This site on the trigger factor C-terminal domain-containing protein from the Parcubacteria group poses a problem of mixed chemistry. Acidic and basic side chains sit among tyrosines, a proline and aliphatic groups, mostly on helices. A binder has to cover the greasy parts while leaving the charges access to water or a partner.

The target sequence: MAEFKIEEPKFNPQQIEEISQRAQELIGNTVESPQKREVLKEVIREKIQTAYLPKVNPQQQEEEIPAKFSQIKNLPEEKKVDALVKIAIQDSIADAVKNAQKLGPYYIDALHDALVDEFLNILIQQKKI

The starting binder, 92 residues long: NRRIRRELRELFREALEQYEEFINELRDIRFLFYLARKEEEDGDLDEEEKELNRKLRERLIRRFKELIQRQRRRINRFKKRLRKILEKARRQ

Predicted complex (target, then binder):
């Protein structure tokens, strides 16, 4: 009877490592230790902007609906942001951005704000920043 | 002398960091203005979506004004500190 009873964090580990590596690159370009929140704000901005749908023929792309969008579309504003954050942390920022794009740029801004705080906490807890 | 050189290095390092923050925040604001304009050009916003876009633009304008004011204060502090360091160097 040697079972682990560790509550597994529901984080995408590849994404956490990518964010950590990029943050460390930005810190390494600074002579002194910059504010960690400001570094992460830049990293998350890069991830969101990269995930914004590419300039492939956009008229043909409006027909794709993200898998979780119907569950999010009708939630109140604050619950929409919570759901987007959950998707970003558990699945990927790209998946969250796909949903936020359909909701509008107000939610892109709200998602960025919320993710900076959430990933800062995660990276501090994992000692990766 | 060595102390004056160290004070100058620190002053300019701080100024460069503040300038980088300013540029990055300005890029964030510009990106979101672009997205808000693109939503309006695509055309089929209902009234709730129009209101969310308006709220975003108002927030971005406030953010921009605050960003400019903060950077002006940072530049003014930089000038004061530089003047003080140069006065110390002249007295030596």
């Amino acid at each position: 009877m040697a079972e682990f009873k560790i509550e597994e964090p529901k984080f995408n580990p590849q994404q956490i490592e990518e964010i950590s590596q990029r943050a460390q690159e930005l810190i390494g370009n600074t002579v002194e230790s910059p504010q960690k929140r400001e570094v992460l704000k830049e990293v998350i901005r890069e991830k969101i902007q990269t995930a914004y749908l590419p300039k492939v023929n956009p008229q043909q792309q409006e027909e794709e609906i993200p898998a979780k969008f119907s569950q999010i579309k009708n939630l109140p504003e604050e619950k929409k942001v919570d759901a987007l954050v959950k998707i970003a942390i558990q699945d990927s920022i790209a998946d969250a951005v796909k949903n936020a794009q359909k909701l509008g740029p107000y939610y892109i801004d709200a998602l960025h704000d919320a993710l900076v705080d959430e990933f800062l906490n995660i990276l501090i807890q994992q000692k990766k920043i | 002398n060595r102390r004056i050189r160290r004070e100058l290095r620190e002053l300019f390092r701080e100024a460069l960091e503040q300038y980088e923050e300013f540029i990055n925040e300005l890029r964030d604001i510009r990106f979101l203005f672009y997205l808000a304009r693109k939503e309006e050009e695509d055309g089929d916003l209902d009234e709730e979506e129009k209101e969310l876009n308006r709220k975003l633009r108002e927030r971005l304008i406030r953010r921009f004004k605050e960003l400019i004011q903060r950077q002006r204060r940072r530049i003014n502090r930089f000038k004061k500190r530089l003047r003080k360091i140069l006065e110390k160097a002249r007295r030596q």

Every structure and outcome here is a model's prediction, and none comes from an experiment.

The binder meets the target with two helices. Helix 1 runs past the target's V31, R45, Y52 and P105, while helix 2 faces the target's Y106 and D109. A script chooses the swaps, all in the binder. Each variant is built on and compared with the best design so far, which we'll call the template.

## Positions 13 and 59

Is the R13→H, R59→M variant predicted to bind less well than the template?

Result: Yes, far less well.

On helix 1, R13 lies against the target's V31 and forms a salt bridge with its E32. On helix 2, R59 rests on the target's Y106 and pairs with its D109. The variant cannot be placed on the target with confidence, so there are no new contacts to read. Losing the positive charges is a plausible cause, but either swap could be responsible.

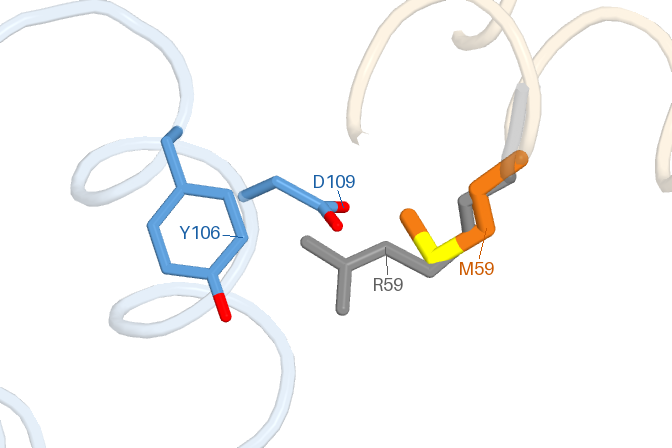
R59→M near the target's Y106 and D109, with the variant laid onto the earlier pose; close-ups show the old side chain in gray, the new in orange and target residues in blue. Throughout, dashed lines are the polar contacts of just the one model drawn; a bond that most other predictions lack is treated as absent in the text.

## Position 31

Does F31→W weaken or strengthen the binder's predicted grip?

Result: It strengthens it.

The helix 1 phenylalanine touches the target's Q49 and Y52. Tryptophan keeps these and also reaches the target's I48 and I108. Its larger ring system probably buries hydrophobic surface that phenylalanine leaves uncovered. W31 joins the template.

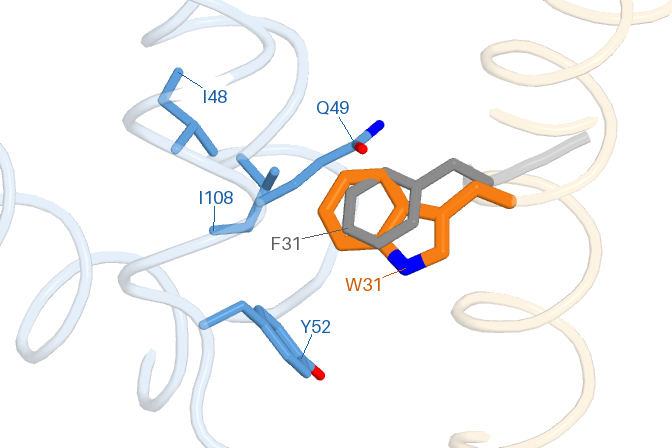
F31→W with the target's I48, Q49, Y52 and I108.

## Position 63

Would R63→Y hurt the modelled grip?

Result: Yes, it would weaken it.

From helix 2, R63 forms salt bridges with the target's D109 and D113. Tyrosine instead donates or accepts a hydrogen bond at the target's R45. Meanwhile the binder's R59 picks up the target's D113 and loses a hydrogen bond to its Y106. A rigid ring may fit poorly among these charges, or the cost may lie in disturbing R59. The template stays.

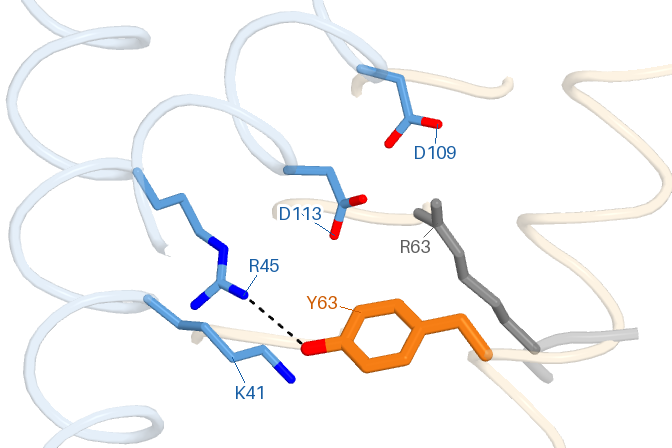
R63→Y with the target's K41, R45, D109 and D113.

## Position 28

Suppose we swap in D28→F. Is that an upgrade for predicted binding?

Result: Yes, an upgrade.

The helix 1 aspartate has a salt bridge with the target's R45. Phenylalanine gives that up but stays against R45 and extends to the target's Q49 and H112. The binder's L32 also gains contact with the target's I108. An exposed salt bridge competes with water, so a ring covering these flat polar groups may well be worth more. F28 is carried forward.

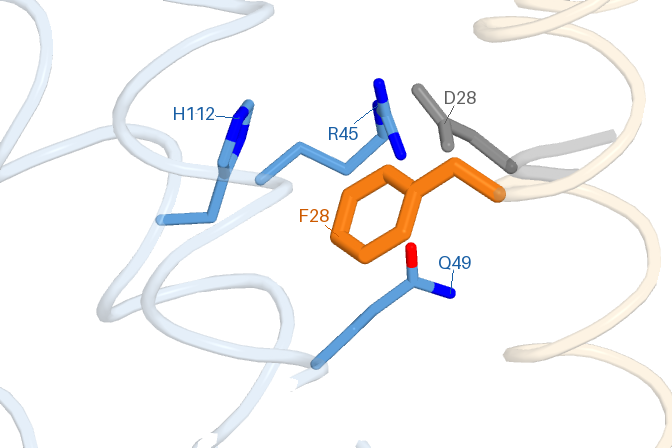
D28→F with the target's R45, Q49 and H112.

## Positions 13 and 21

Is the R13→E, E21→K variant expected to bind less well than the template?

Result: No, about as well.

Both charges reverse on helix 1. Position 13 loses its contact with the target's V31. Position 21 no longer sets a negative charge beside the target's E38, but the lysine finds no lasting partner. Either the effects cancel or both are small, and the template is unchanged. Since R13 can go here, suspicion for the earlier R13→H, R59→M result shifts toward position 59.

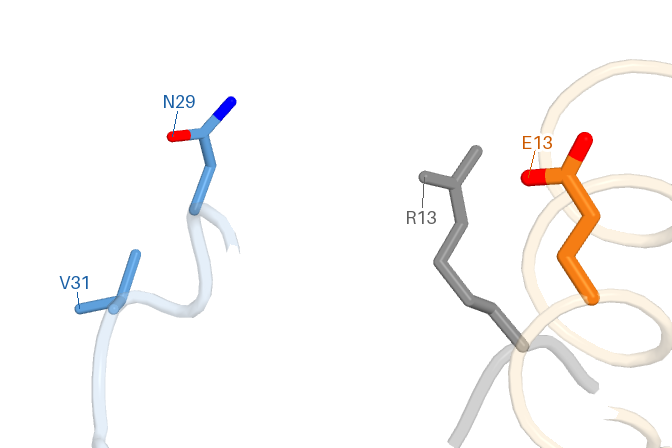
R13→E with the target's N29 and V31.

## Positions 14 and 31

Do E14→I and W31→F together weaken or strengthen the computed grip?

Result: They weaken it.

On helix 1, isoleucine replaces an acid near the target's E32 and meets its V31, which looks chemically reasonable. But shrinking the binder's W31 gives up the target's Q49 and I108, leaving only Y52. Because this undoes a swap that helped by itself, W31→F is the likelier cause.

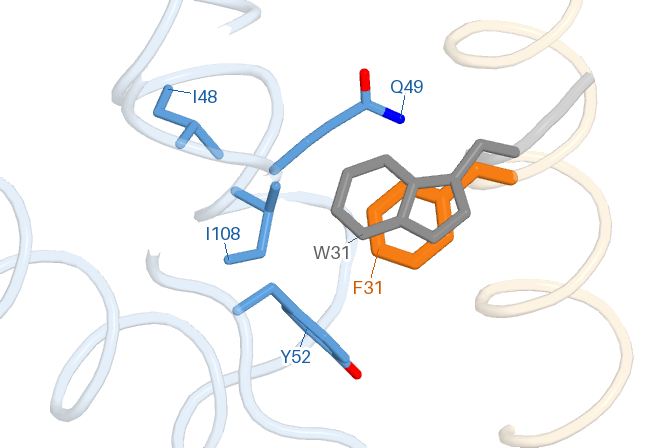
W31→F with the target's I48, Q49, Y52 and I108.

## Positions 59 and 70

Would R59→A with R70→E hurt the predicted grip?

Result: Yes, severely.

These helix 2 arginines both pair with target acids: R59 with D109, and R70 with E38, although R70 also sits near the target's positive K41. Neither replacement holds a contact, and the binder adopts a different pose. The swaps cannot be separated, but this is another large drop in a variant lacking R59, suggesting that it helps position the binder.

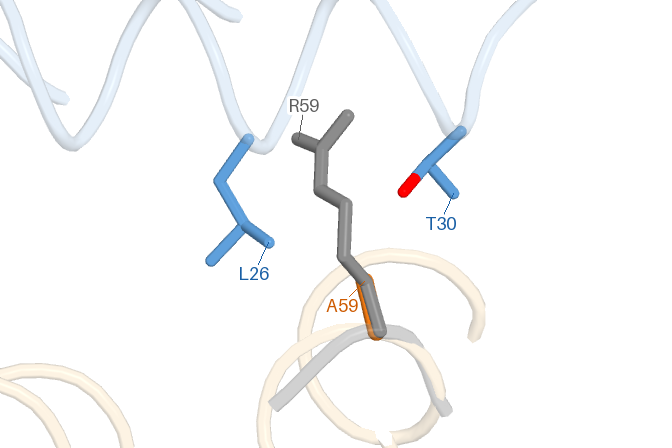
R59→A with the target's L26 and T30, the old binder laid onto the new pose.

## Positions 32 and 53

Suppose we make L32→T and N53→D. Would modelled binding get an upgrade?

Result: No, a downgrade.

On helix 1, L32 nestles against the target's I108 and D109, whereas the shorter, more polar threonine only grazes D109. On helix 2, N53 brushes the target's P105 and aspartate loses even that. The lost leucine packing seems the larger change, though both new residues also favor helices rather poorly.

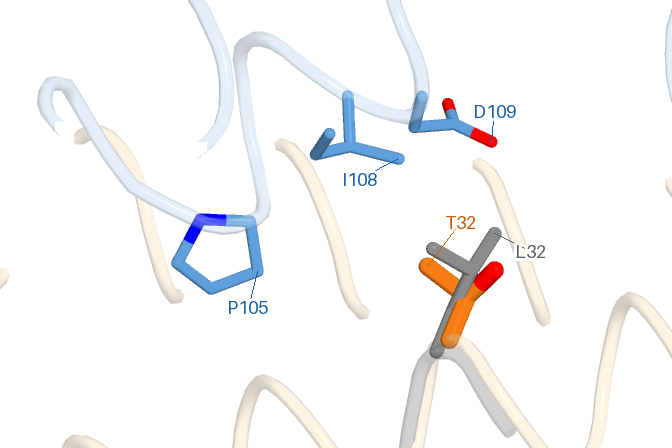
L32→T with the target's P105, I108 and D109.

## Position 63 again

Is the R63→L variant predicted to bind less well than the template?

Result: No, just as well.

Leucine drops the salt bridge to the target's D109 and hardly reaches that residue, while the binder's R59 settles more closely against it. The charge at 63 thus looks dispensable, and the earlier tyrosine result probably reflects something about the ring. With no gain, the template keeps R63.

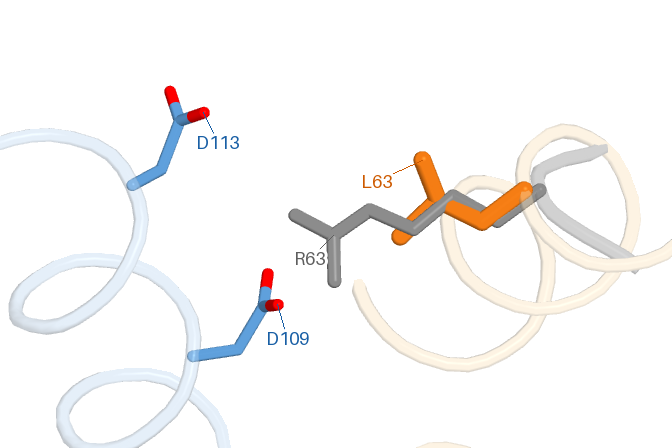
R63→L with the target's D109 and D113.

## Positions 10 and 55

Do E10→F and K55→S weaken or strengthen the expected grip?

Result: Neither, it is essentially unchanged.

On helix 1, phenylalanine touches the target's V31 just as glutamate does. On helix 2, serine loses the lysine's salt bridge to the target's E77 and most of its contact with the target's Y106. Unless the ring compensates, that bridge contributes little. Neither swap is kept.

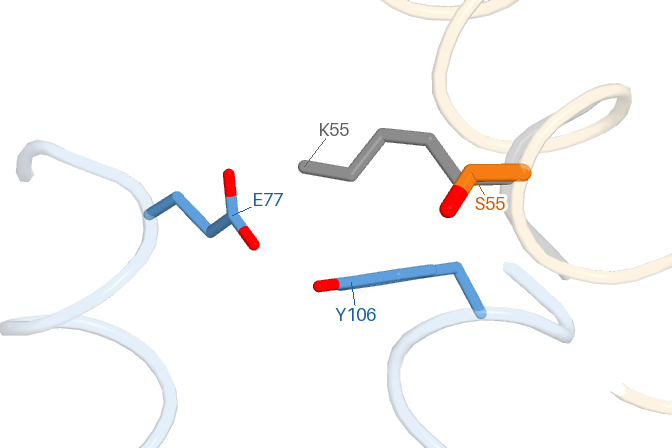
K55→S with the target's E77 and Y106.

## Position 39

Would E39→K hurt the computed grip?

Result: No, it should hold steady.

This helix 1 position leans on the target's P105 with either charge. Glutamate and lysine both have hydrocarbon stems that can lie against a proline ring, which may explain the indifference. The template retains E39.

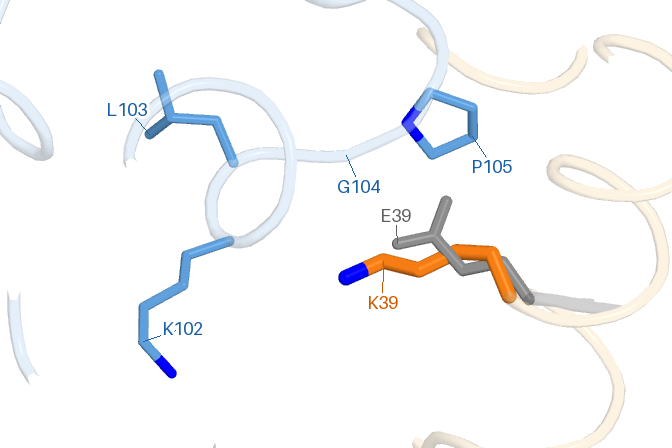
E39→K with the target's K102, L103, G104 and P105.

## Positions 14 and 75

Suppose we swap in E14→I and I75→V. Is that a predicted upgrade?

Result: No, more of a wash.

Isoleucine at 14 removes the like charge near the target's E32 but only skims that residue. Position 75, on helix 2, stays clear of the target either way. The template stands, and the apparent harmlessness of E14→I supports blaming W31→F for their earlier joint loss.

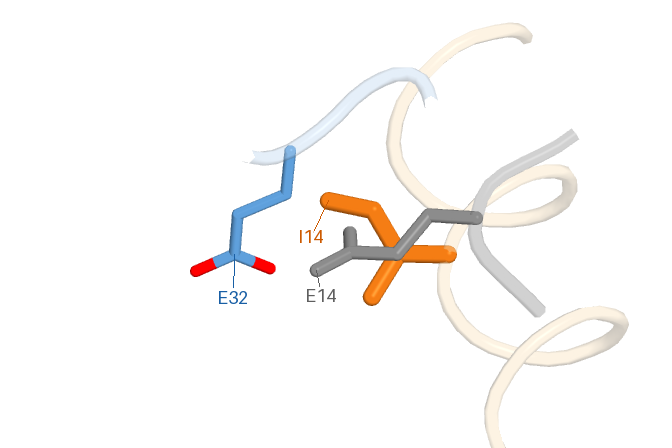
E14→I with the target's E32.

## Positions 21 and 32

Is the E21→S, L32→M variant modelled as binding less well than the template?

Result: Yes, less well.

Serine removes an acid near the target's E38 and faintly touches its E42 and R45. Methionine keeps the leucine's contacts with the target's I108 and D109 and adds its P105. Farther along helix 1, the binder's E17 slips off the target's T30. These contacts don't clearly explain the drop, although methionine's flexibility or serine's weaker helix preference could contribute.

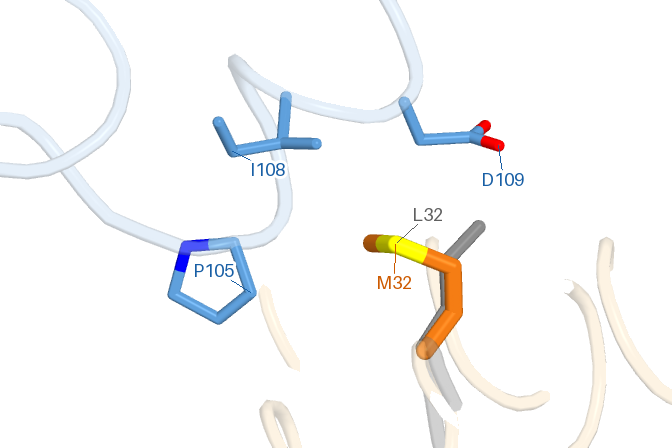
L32→M with the target's P105, I108 and D109.

## Position 25

Does E25→S weaken or strengthen the predicted grip?

Result: Neither, it stays about the same.

The helix 1 glutamate pairs with the target's K41 but also lies near its negative E38. Serine removes attraction and repulsion together, and the two may roughly cancel. The binder's R63 also gains a salt bridge to the target's D113. The swap is not kept.

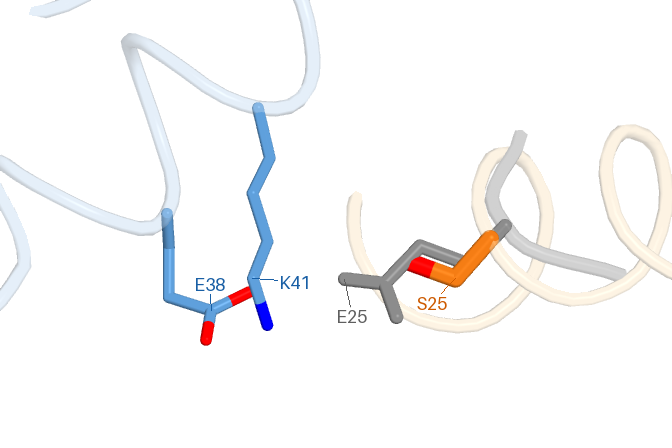
E25→S with the target's E38 and K41.

## Positions 13 and 25

Would R13→Q with E25→D hurt the modelled grip?

Result: No, it would improve it.

Glutamine at 13 lets go of the target's V31. Aspartate at 25 remains near the target's E38 and keeps the bridge to K41, while adding one to R45. The binder's E21 now rests against the target's E38, and its W31 against the target's I48. The shorter acid may sit better between the target's basic residues, though neither swap is tested alone. Both enter the template.

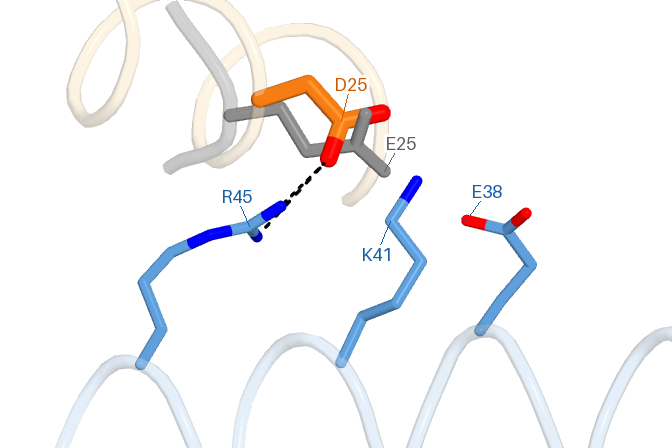
E25→D with the target's E38, K41 and R45.

## Position 70

Suppose we make R70→K. Would that upgrade the expected binding?

Result: No, it makes little difference.

Lysine keeps the positive charge but makes only glancing contact with the target's E38. The salt bridge goes, and so does the close approach to the target's K41, perhaps an even trade. R70 stays in the template.

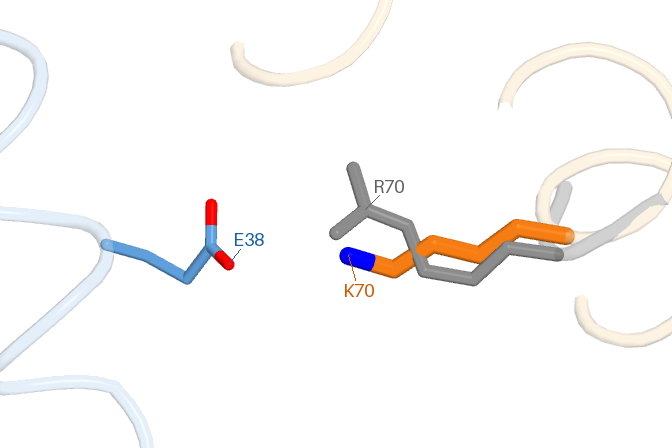
R70→K with the target's E38.

## Positions 14 and 39

Is the E14→V, E39→Q variant predicted to bind less well than the template?

Result: No, it is predicted to bind better.

In this template E14 has no lasting contact, while valine fits against the target's V31 and E32. Glutamine at 39 keeps the contact with the target's P105. The binder's R81 gains a salt bridge to the target's E32, and its E21 eases away from the target's E38. Valine offers the more visible explanation, but isoleucine brought no evident gain there earlier, so the credit stays with the pair. Both are carried forward.

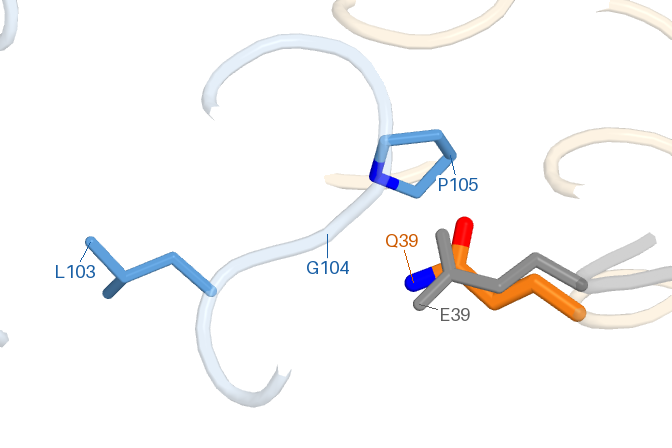
E39→Q with the target's L103, G104 and P105.

## Positions 35 and 56

Do L35→Q and L56→F weaken or strengthen the computed grip?

Result: They weaken it.

On helix 1, glutamine keeps the leucine's contacts with the target's Y52 and P105 and adds a hydrogen bond to Y52. On helix 2, phenylalanine meets the same target residues as leucine: P105, Y106 and D109. The binder's A36 and E21 gain contacts, but its E10, Q13 and V14 all leave the target's V31. Altered shapes around the proline may tilt the binder enough to lift that distant end.

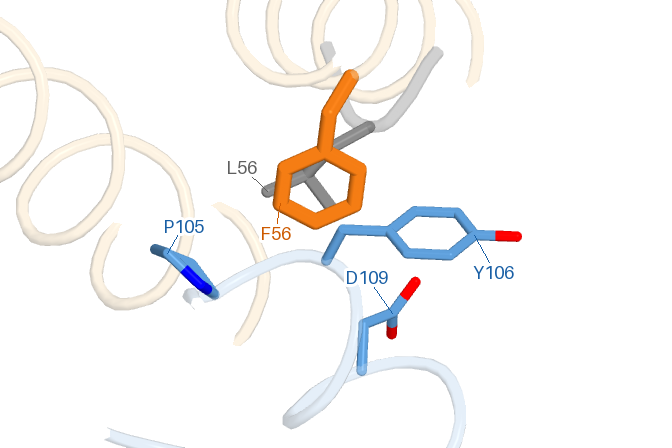
L56→F with the target's P105, Y106 and D109.

## Positions 17 and 35

Would E17→N with L35→F hurt the predicted grip?

Result: Yes, and by a large margin.

On helix 1, E17 lies against the target's T30 and hydrogen bonds to the backbone of its V31. The shorter asparagine does neither. Phenylalanine at 35 keeps the target's Y52 and P105 and reaches its Q101, but the binder's Q39 loses P105. A new hydrogen bond from the binder's N24 to the target's E42 does not make up the difference. The lost backbone bond, crowding by the ring, or both could be responsible.

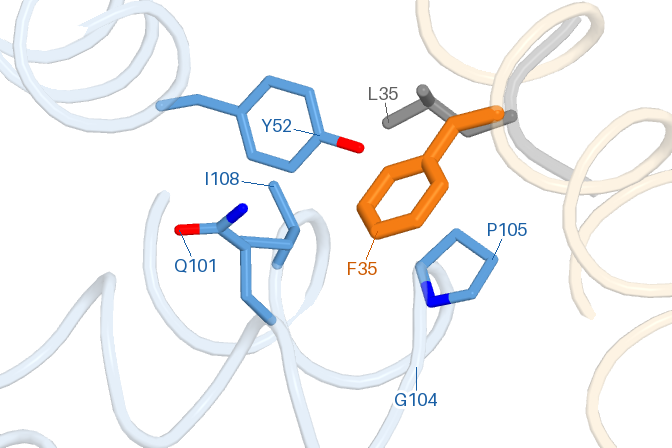
L35→F with the target's Y52, Q101, G104, P105 and I108.

## What this target wants

The best design is the template produced by E14→V and E39→Q, which also carries F31→W, D28→F, R13→Q and E25→D. It is predicted to bind far better than the start, with a confidently modelled interface.

Its sequence: NRRIRRELRELFQVALEQYEEFINDLRFIRWLFYLARKQEEDGDLDEEEKELNRKLRERLIRRFKELIQRQRRRINRFKKRLRKILEKARRQ

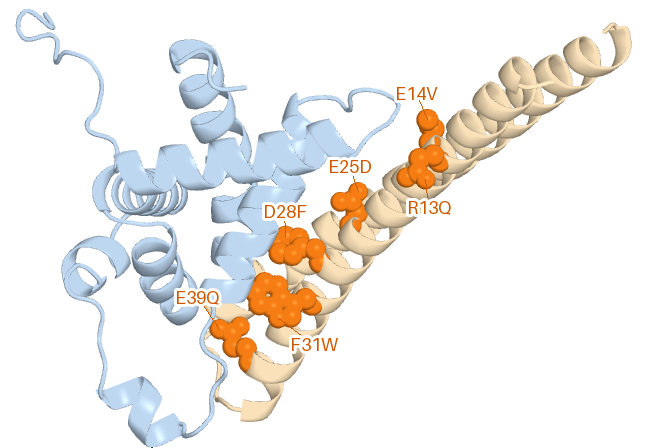
The final complex, with the target in pale blue, the binder in pale orange and side chains that differ from the start as orange spheres.

The predictions most clearly favor aromatic rings in the middle of helix 1, where each helps as a single swap. Tryptophan at 31 covers the target's I48, Q49, Y52 and I108, and phenylalanine at 28 covers its R45, Q49 and H112. Beside them, the predictions favor keeping leucines at 32, 35 and 56, around the target's P105 and I108. Bulkier or more polar replacements all fare worse, though always alongside another swap.

Among the binder's polar residues, the ones to preserve appear to be R59, against the target's Y106 and D109, and E17, at the backbone of its V31. That evidence also comes from paired swaps, as does the support for D25 with Q13, and for V14 with Q39. Salt bridges from binder positions 55, 63 and 70 look more negotiable.

The predictions argue against shrinking W31, removing R59, putting tyrosine at 63, or adding bulk at the leucines merely because it makes more contacts. They favor large rings at 28 and 31, snug leucines nearby, and a few well-placed charges.